The target is a Polymerase beta nucleotidyltransferase domain-containing protein, with this sequence (possibly one domain of the whole): MELEKLPKSIQDELNIAKEIILTAGAKEIYIFGSIARGDYSDNSDIDLAIIGLEKSKFFHVYGELLEKLRHDIDVIGLDYDNEFSTELKKSGTLIRVA

The starting binder is an antibody Fv, each chain numbered sequentially from its first residue: VH: QVQLQQSDAELVKPGASVKISCKASGYTIRKAYLHWVKQKPEQGLEWIGYINSAYGGTKYNEKFKGKATLTADKSSSTAYMQLNSLTSEDSAVYFCKMIFSEYWGQGTTLTVSS VL: DIVMTQSQKFMSTSLGNRVSVTCKASQNVGNNVAWFQQKPGQSPKTLIYSTPLRESGVPDRFTGSGSGTDFTLTINNVQSEDLAEYFCQQLYGDDFTFGGGTKLEIK

Modelled complex:
Amino acid sequence: MELEKLPKSIQDELNIAKEIILTAGAKEIYIFGSIARGDYSDNSDIDLAIIGLEKSKFFHVYGELLEKLRHDIDVIGLDYDNEFSTELKKSGTLIRVA
Amino acid sequence: QVQLQQSDAELVKPGASVKISCKASGYTIRKAYLHWVKQKPEQGLEWIGYINSAYGGTKYNEKFKGKATLTADKSSSTAYMQLNSLTSEDSAVYFCKMIFSEYWGQGTTLTVSS
Amino acid sequence: DIVMTQSQKFMSTSLGNRVSVTCKASQNVGNNVAWFQQKPGQSPKTLIYSTPLRESGVPDRFTGSGSGTDFTLTINNVQSEDLAEYFCQQLYGDDFTFGGGTKLEIK
Repeated sequence: MELEKLPKSIQDELNIAKEIILTAGAKEIYIFGSIARGDYSDNSDIDLAIIGLEKSKFFHVYGELLEKLRHDIDVIGLDYDNEFSTELKKSGTLIRVA
Repeated sequence: QVQLQQSDAELVKPGASVKISCKASGYTIRKAYLHWVKQKPEQGLEWIGYINSAYGGTKYNEKFKGKATLTADKSSSTAYMQLNSLTSEDSAVYFCKMIFSEYWGQGTTLTVSS
Repeated sequence: DIVMTQSQKFMSTSLGNRVSVTCKASQNVGNNVAWFQQKPGQSPKTLIYSTPLRESGVPDRFTGSGSGTDFTLTINNVQSEDLAEYFCQQLYGDDFTFGGGTKLEIK
């Protein structure tokens, strides 16, 4: 997928999210879910997967994202050891955005 | 605004297991992190763990690993906490809370009595 | 193991005053401190979900401040409904420990 072809509203939101998440010390940011599958509208949820963010900072970052962004969001730590992250890495669609 | 409705009070015998539920109502939140907290009147508040109710990712307080198991049913907007091998030390009020909501669930009182 | 200490178990104030509830962490926790209010006979509710960020719907007379090890919840223009116990919680470590609580009385 070419990120430049996403609606401007989504592109602007991703830029805000990248700044917040990278400033907190994360190494990599991906999108997943409907946007990553190409099944989206201007109001689609933005689903983010993060690598390299310390667990202790996770809820502060998530709170900042919910405050600053207009879209509904969910955030997961892709390198946090859990069943969903393992399945997403194995068979899900992840698109790197930072 | 999300409202969290917890299951009714439980009276159980030592050694049993219990499953406490926490249902989100009013607005369905499929992607929220749900925390569980234990409160005893003289011992304060203890964080048990969290679950992402949409995706099932969990984190546990080390003290509660093996004691508590957190699950969620996305289709019913309900999270669950199972407590195993109950002792009198597990008698408490247990709360669920959404991390970005002003309100907690109403609490579920668990009494473990022989 | 991060210990959160609320050194004052009880505080008294008068309507309209400003009161400060303090919380000290045993190590640097950045800004990762939340504050909760529990009124008698009720479940707690969140005031500050990560210092200084206020939860939606919480009056702006409640403010959270501090970083590192020293944190303060300030209640301006204290109202009668602010009679409650206040708890801090750190969200930095592997176990999200709470402070012991501070009961606010209004005389």

Every structure and every binding outcome discussed here comes out of computation; nothing was measured at the bench.

## Trial 1: heavy-chain A32→K

Is binding to the target preserved, improved, or reduced following heavy-chain A32→K, a mutation in CDR-H1? Improved, according to the prediction, so K32 is carried forward.

What does the new side chain meet? A32 has no steady contact with the target. K32 packs against target D74, and its backbone hydrogen-bonds to target Y62. There is a cost next door: heavy-chain K31 gives up its packing on target D45 and D74 and its salt bridge with D45. A likely reason for the net gain is charge, since a lysine suits a surface this rich in aspartates.

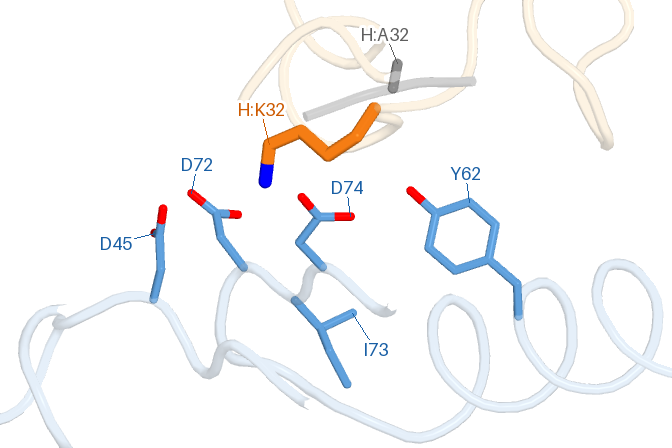
Heavy-chain A32→K, with the old side chain in gray, the new one in orange, and target residues D45, Y62, D72, I73 and D74 in blue. Dashes in these pictures mark polar contacts in a single prediction; the text goes by what most predictions agree on, which may be fewer bonds.

## Trial 2: heavy-chain K31→R

Now rank heavy-chain K31→R against the current lead: which is predicted to bind the target more strongly? Neither; the two look equivalent, and the lead keeps K31.

This is the CDR-H1 neighbor of the new lysine. In the lead, K31 packs on target L66, and R31 does the same. One positively charged side chain replaces another and the contact survives, which probably explains why so little changes.

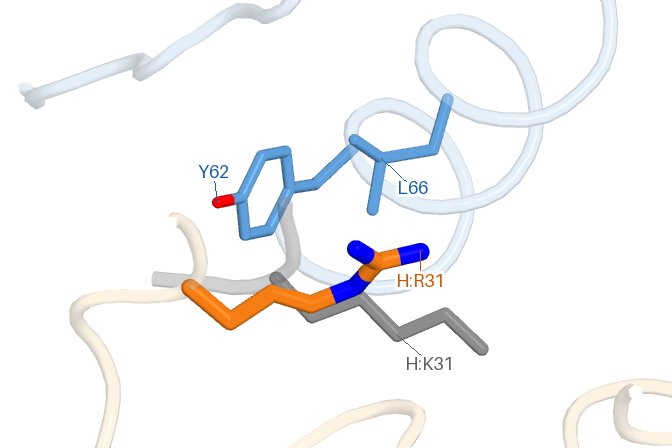
Heavy-chain K31→R beside target residues Y62 and L66.

## Trial 3: light-chain Y92→F

Consider light-chain Y92→F, in CDR-L3. Does it raise, lower, or preserve binding to the target? The model says it preserves it, and Y92 stays in the lead.

The mutation removes a single hydroxyl group and keeps the aromatic ring. Y92 packs on target S56, and so does F92. The inference is that the ring supplies what matters here, and that the hydroxyl adds little.

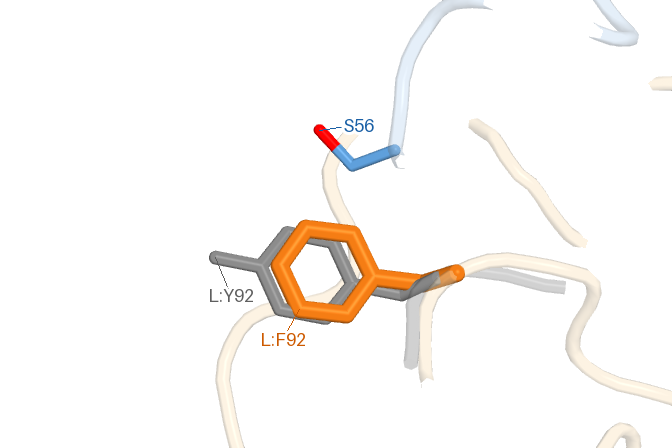
Light-chain Y92→F against target residue S56.

## Trial 4: heavy-chain G57→I

Would heavy-chain G57→I, in CDR-H2, be a gain or a loss for binding to the target? A gain, by prediction, and I57 joins the current lead.

Glycine has no side chain to offer, and G57 only grazes target F84. I57 packs on three target residues: I76, N82 and F84. Two of those are hydrophobic, so a greasy side chain is a plausible match for this spot.

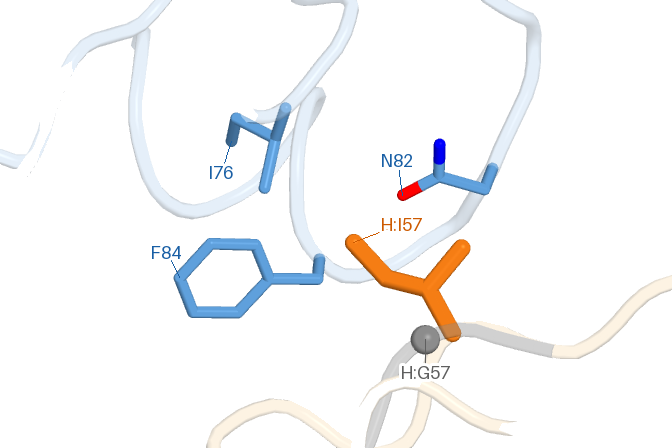
Heavy-chain G57→I with target residues I76, N82 and F84.

## Trial 5: heavy-chain R30→K / light-chain L91→D

Is binding to the target preserved, improved, or reduced following heavy-chain R30→K / light-chain L91→D, one mutation in CDR-H1 and one in CDR-L3? Preserved, as far as the model can tell. Neither mutation is kept.

At position 30 the lysine does the arginine's job, packing on target D72 and forming a salt bridge with it. At position 91, the leucine's light touch on target S56 disappears, and D91 has no steady contact. Elsewhere, heavy-chain K32 loses a salt bridge with target D45, while heavy-chain I99 and F100 stop packing on target Y62. Why do these losses not show in the outcome? The contacts do not say, and with two mutations made together, one could be masking the other.

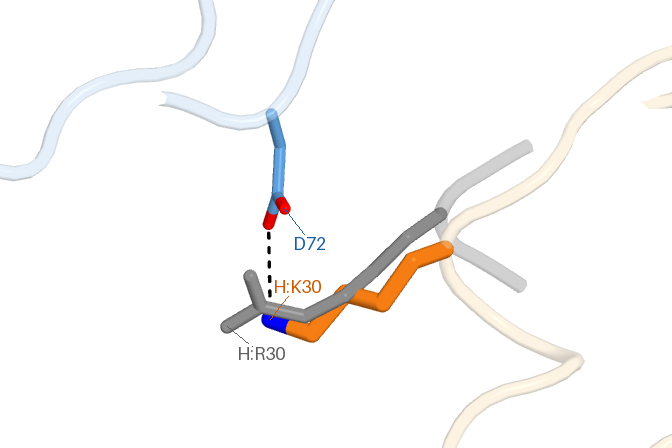
Heavy-chain R30→K facing target residue D72.

## Trial 6: heavy-chain I57→L

Rank heavy-chain I57→L against the current lead: which binds the target more strongly? The lead does, in the prediction, so I57 stays.

Leucine and isoleucine have the same atoms, arranged differently. Both pack on target I76, N82 and F84, so the list of contacts does not explain the drop. Perhaps the shape of the side chain matters here as well as its greasiness, but that is only an inference.

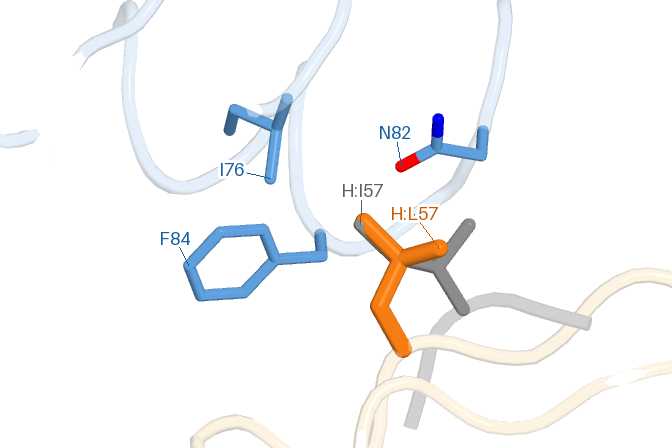
Heavy-chain I57→L with target residues I76, N82 and F84.

## Trial 7: heavy-chain F100→L

Consider heavy-chain F100→L, in CDR-H3. Does it raise, lower, or preserve binding to the target? It is expected to preserve it, and the lead keeps F100.

F100 packs on target F59, Y62, G63 and L66. L100 holds on to G63 and L66, lets go of F59 and Y62, and picks up E67. Meanwhile heavy-chain H35 begins to pack on target F59. The likely reading is that this spot wants a hydrophobic side chain and does not insist on an aromatic one.

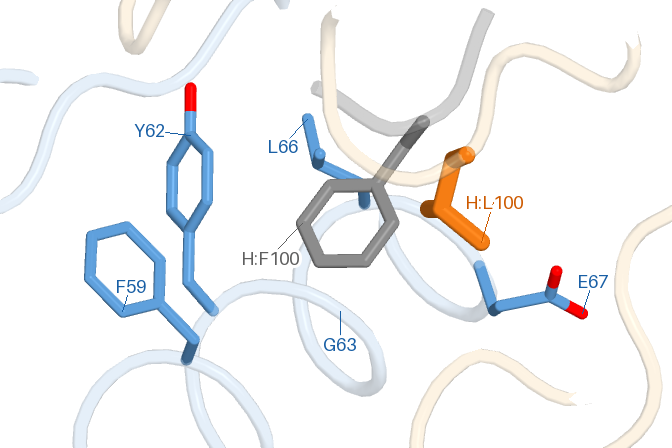
Heavy-chain F100→L among target residues F59, Y62, G63, L66 and E67.

## Trial 8: light-chain N31→M

Would light-chain N31→M, in CDR-L1, be a gain or a loss for binding to the target? Neither one, by prediction, and N31 remains.

N31 makes only fleeting contact with target H60, and M31 makes no steady contact at all. A position that hardly meets the target has little to lose, which fits the flat result. The larger side chain finds no new partner, either.

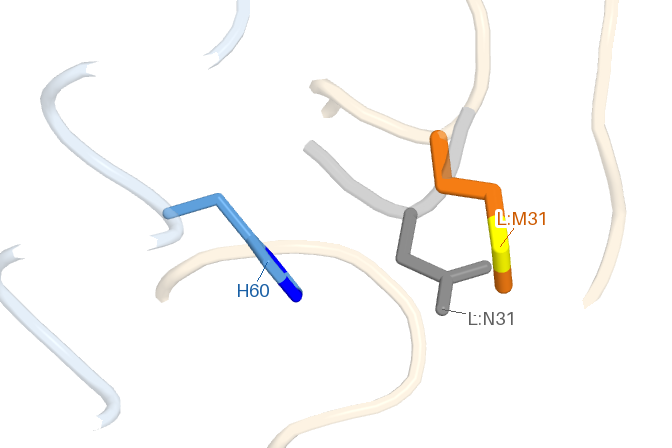
Light-chain N31→M near target residue H60.

## Trial 9: heavy-chain H35→N

Is binding to the target preserved, improved, or reduced following heavy-chain H35→N, at the end of CDR-H1? Preserved, the model suggests, so the lead is unchanged.

H35 brushes target F59, and N35 does not reach it steadily. Two other contacts go too: the salt bridge between heavy-chain K32 and target D45, and the packing of heavy-chain I99 on target Y62. The same two vanish in Trial 5, also without a predicted penalty. It may be that neither is decisive on its own.

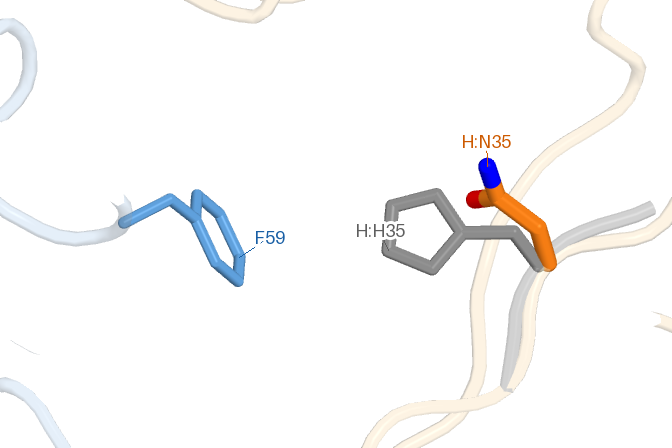
Heavy-chain H35→N near target residue F59.

## Trial 10: heavy-chain Y50→S

Rank heavy-chain Y50→S against the current lead: which is the stronger binder? The lead, according to the model, and Y50 is retained.

Y50 sits in CDR-H2 and packs its ring on target F59. S50 is small and polar, and it makes no steady contact with the target. Losing an aromatic partner for F59 is a reasonable explanation for the decline.

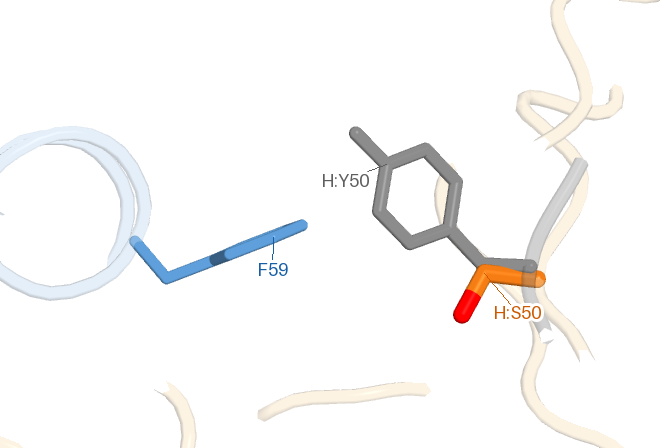
Heavy-chain Y50→S beside target residue F59.

## Trial 11: heavy-chain I57→D

Consider heavy-chain I57→D. Does it raise, lower, or preserve binding to the target? It lowers it, and by a large margin in the prediction. I57 stays.

D57 abandons target I76, N82 and F84 altogether. Heavy-chain Y55 gains a hydrogen bond to target D74, but heavy-chain N52 loses its own bond to that residue, K32 loses its salt bridge with target D45, and I99 no longer packs on target Y62. The probable cause is the mismatch at position 57 itself, where a negative charge replaces a greasy side chain beside a largely hydrophobic patch.

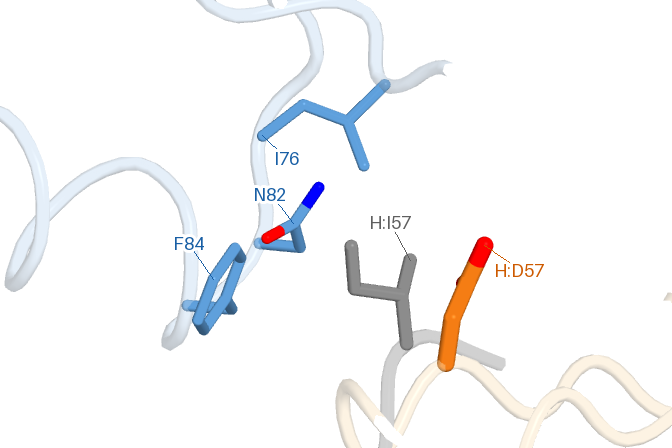
Heavy-chain I57→D with target residues I76, N82 and F84.

## Trial 12: heavy-chain K31→Y / Y55→F

Would heavy-chain K31→Y / Y55→F, pairing a CDR-H1 mutation with one in CDR-H2, be a gain or a loss for binding to the target? A gain, by prediction, and both are carried forward.

K31 by now makes only slight contact with target Y62 and L66, while Y31 packs firmly on L66. F55 keeps the tyrosine's packing on target F32, D74 and F84 and adds I76. Heavy-chain H35 gains packing on target F59, and F100 on target H60. Against that, K32 loses its salt bridge with target D45, N52 its hydrogen bond to D74, and I99 its packing on Y62. More aromatic and hydrophobic contact may outweigh the lost polar contacts, but the trial cannot tell us which mutation deserves the credit.

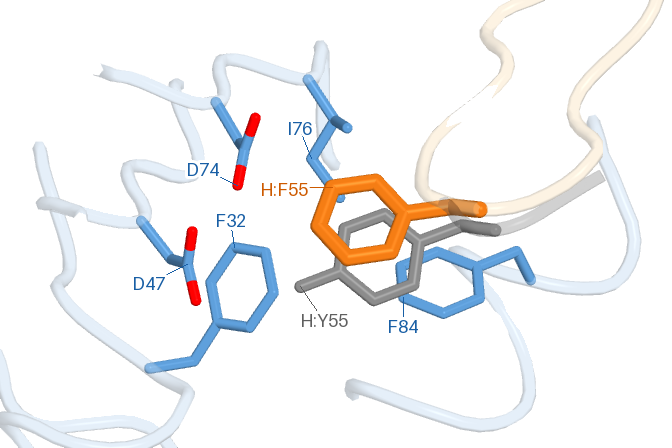
Heavy-chain Y55→F among target residues F32, D47, D74, I76 and F84.

## Trial 13: heavy-chain A54→T / light-chain P52→S / light-chain D95→P

Is binding to the target preserved, improved, or reduced following heavy-chain A54→T / light-chain P52→S / light-chain D95→P, in CDR-H2, CDR-L2 and CDR-L3? Improved, in the model's judgment, and all three enter the current lead.

Only position 54 meets the target. A54 skims target D74, and T54 hydrogen-bonds to it. The two light-chain positions have no steady contact before or after. Around them, heavy-chain N52 regains its hydrogen bond to D74, and I99 and F100 pack on target Y62; R30 loses a hydrogen bond to the backbone of target L66, and F100 lets go of H60. The polar threonine is a plausible contributor, but nothing here isolates it.

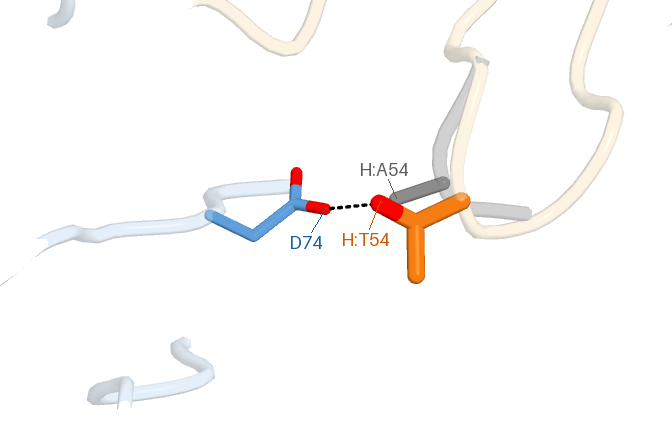
Heavy-chain A54→T facing target residue D74.

## Trial 14: heavy-chain Y50→L / F55→N

Rank heavy-chain Y50→L / F55→N against the current lead: which binds the target more strongly? The lead, and the predicted gap is large. Neither mutation is kept.

In the lead, Y50 packs on target F59, and F55 packs on F32, D74, I76 and F84. What do L50 and N55 do instead? The model cannot place this variant reliably on the target, so there are no new contacts to trust. Removing two aromatic rings at once is the likely trouble, though how the damage divides between them is unknown.

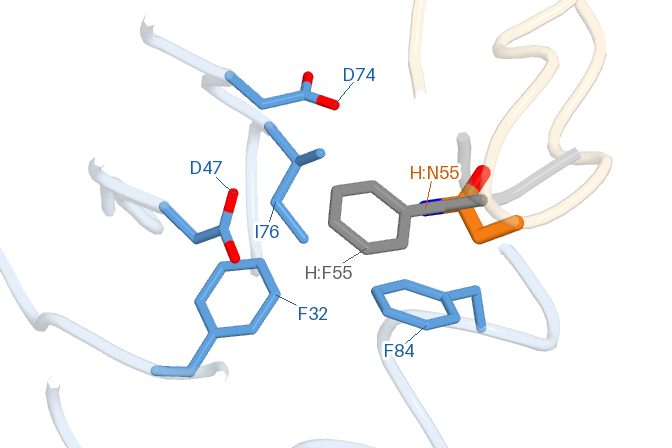
Heavy-chain F55→N, laid onto the earlier design's pose, with target residues F32, D47, D74, I76 and F84.

## Trial 15: light-chain L91→Y

Consider light-chain L91→Y, in CDR-L3. Does it raise, lower, or preserve binding to the target? The prediction is that it raises it, and Y91 is carried forward.

L91 lightly touches target S56 and F59. Y91 packs properly on F59. One aromatic side chain against another is a sensible pairing, and as the mutation is made alone, the predicted gain belongs to it.

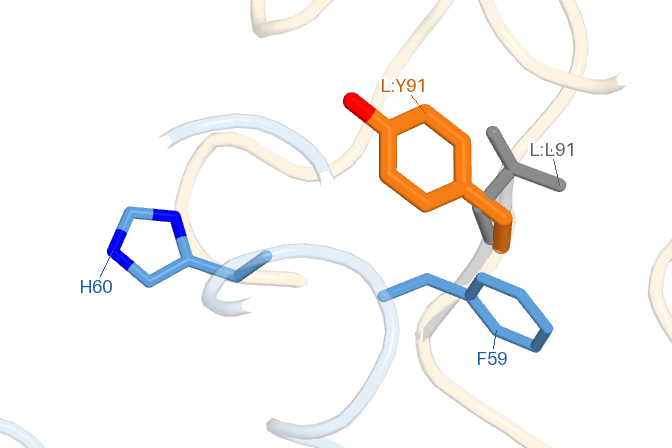
Light-chain L91→Y near target residues F59 and H60.

## Trial 16: light-chain L53→K

Would light-chain L53→K, in CDR-L2, be a gain or a loss for binding to the target? Neither one, the model says, so L53 stays.

That deserves a pause, because the contacts look richer. L53 only grazes target E67, whereas K53 packs on it and forms salt bridges with both E64 and E67. The opposite charges do find each other, yet no predicted benefit follows, and the contacts do not show why. A new salt bridge is not automatically an improvement.

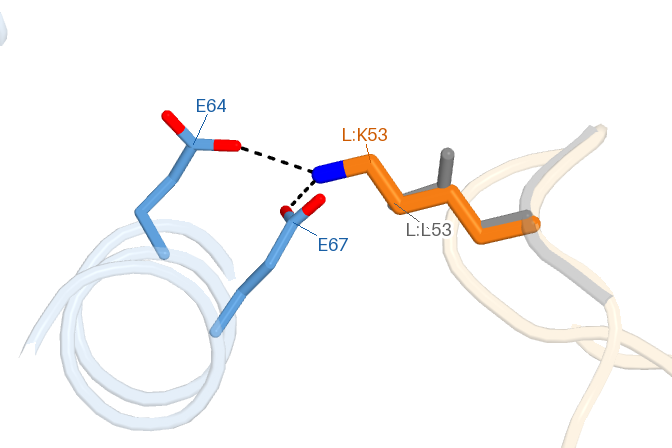
Light-chain L53→K with target residues E64 and E67.

## Trial 17: heavy-chain I99→V

Is binding to the target preserved, improved, or reduced following heavy-chain I99→V, in CDR-H3? Reduced, by prediction, and I99 is retained.

I99 packs on target F59 and Y62; V99 keeps F59 but loses Y62. Valine is the smaller side chain, so it may simply fill less of the space. The Y62 contact also drops out in Trials 5 and 9 without a predicted cost, so its loss alone may not be the whole story.

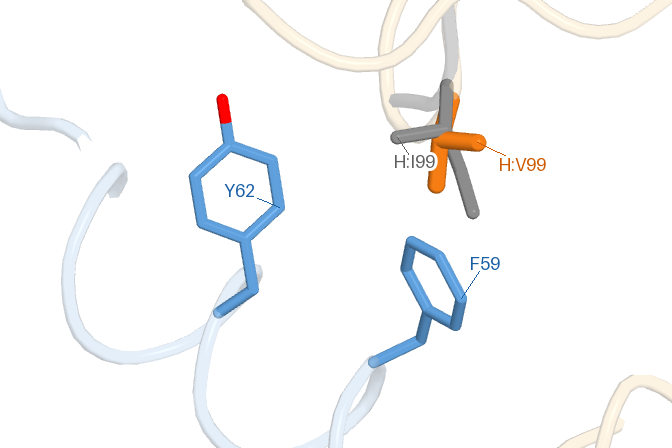
Heavy-chain I99→V beside target residues F59 and Y62.

## What this target wants from a binder

The overall best is the lead from Trial 15, predicted to bind far more strongly than the start. It carries heavy-chain K31→Y, A32→K, A54→T, Y55→F and G57→I, with light-chain P52→S, L91→Y and D95→P: VH: QVQLQQSDAELVKPGASVKISCKASGYTIRYKYLHWVKQKPEQGLEWIGYINSTFGITKYNEKFKGKATLTADKSSSTAYMQLNSLTSEDSAVYFCKMIFSEYWGQGTTLTVSS VL: DIVMTQSQKFMSTSLGNRVSVTCKASQNVGNNVAWFQQKPGQSPKTLIYSTSLRESGVPDRFTGSGSGTDFTLTINNVQSEDLAEYFCQQYYGDPFTFGGGTKLEIK

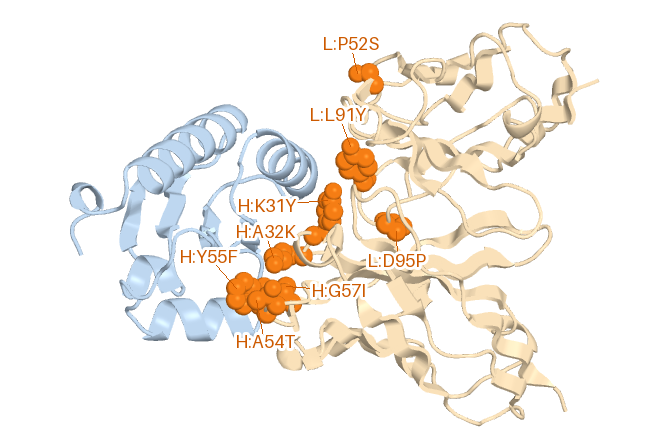
The whole final complex, with the target in pale blue, the binder in pale orange, and the side chains that differ from the start as orange spheres.

So what do the predictions favor? First, aromatic and greasy side chains around target F59. Heavy-chain Y50 should not become serine, and light-chain position 91 does better with tyrosine than with leucine. Heavy-chain position 99 prefers isoleucine to valine, while position 100 accepts phenylalanine or leucine.

Second, a hydrophobic CDR-H2 against target I76 and F84. At heavy-chain position 57, isoleucine beats glycine and leucine, and aspartate is the one to avoid. Position 55 appears to want an aromatic ring, though its mutations always came with others, so that lesson is tentative.

Third, positive or polar groups facing the target's aspartates. K32 is favored near D45 and D74, and arginine or lysine seems to serve at heavy-chain position 30 beside D72. T54 may help at D74, but it arrived with two other mutations. Charge has limits, as light-chain K53 shows. Nor is it essential at heavy-chain position 31, where lysine and arginine rank alike and tyrosine belongs to an improved pair.

Finally, some positions leave room for choice: light-chain 31 and 92 and heavy-chain 35 each tolerate the one change tried. The predictions favor spending effort where a side chain can meet F59, I76, F84 or the aspartates with matching chemistry.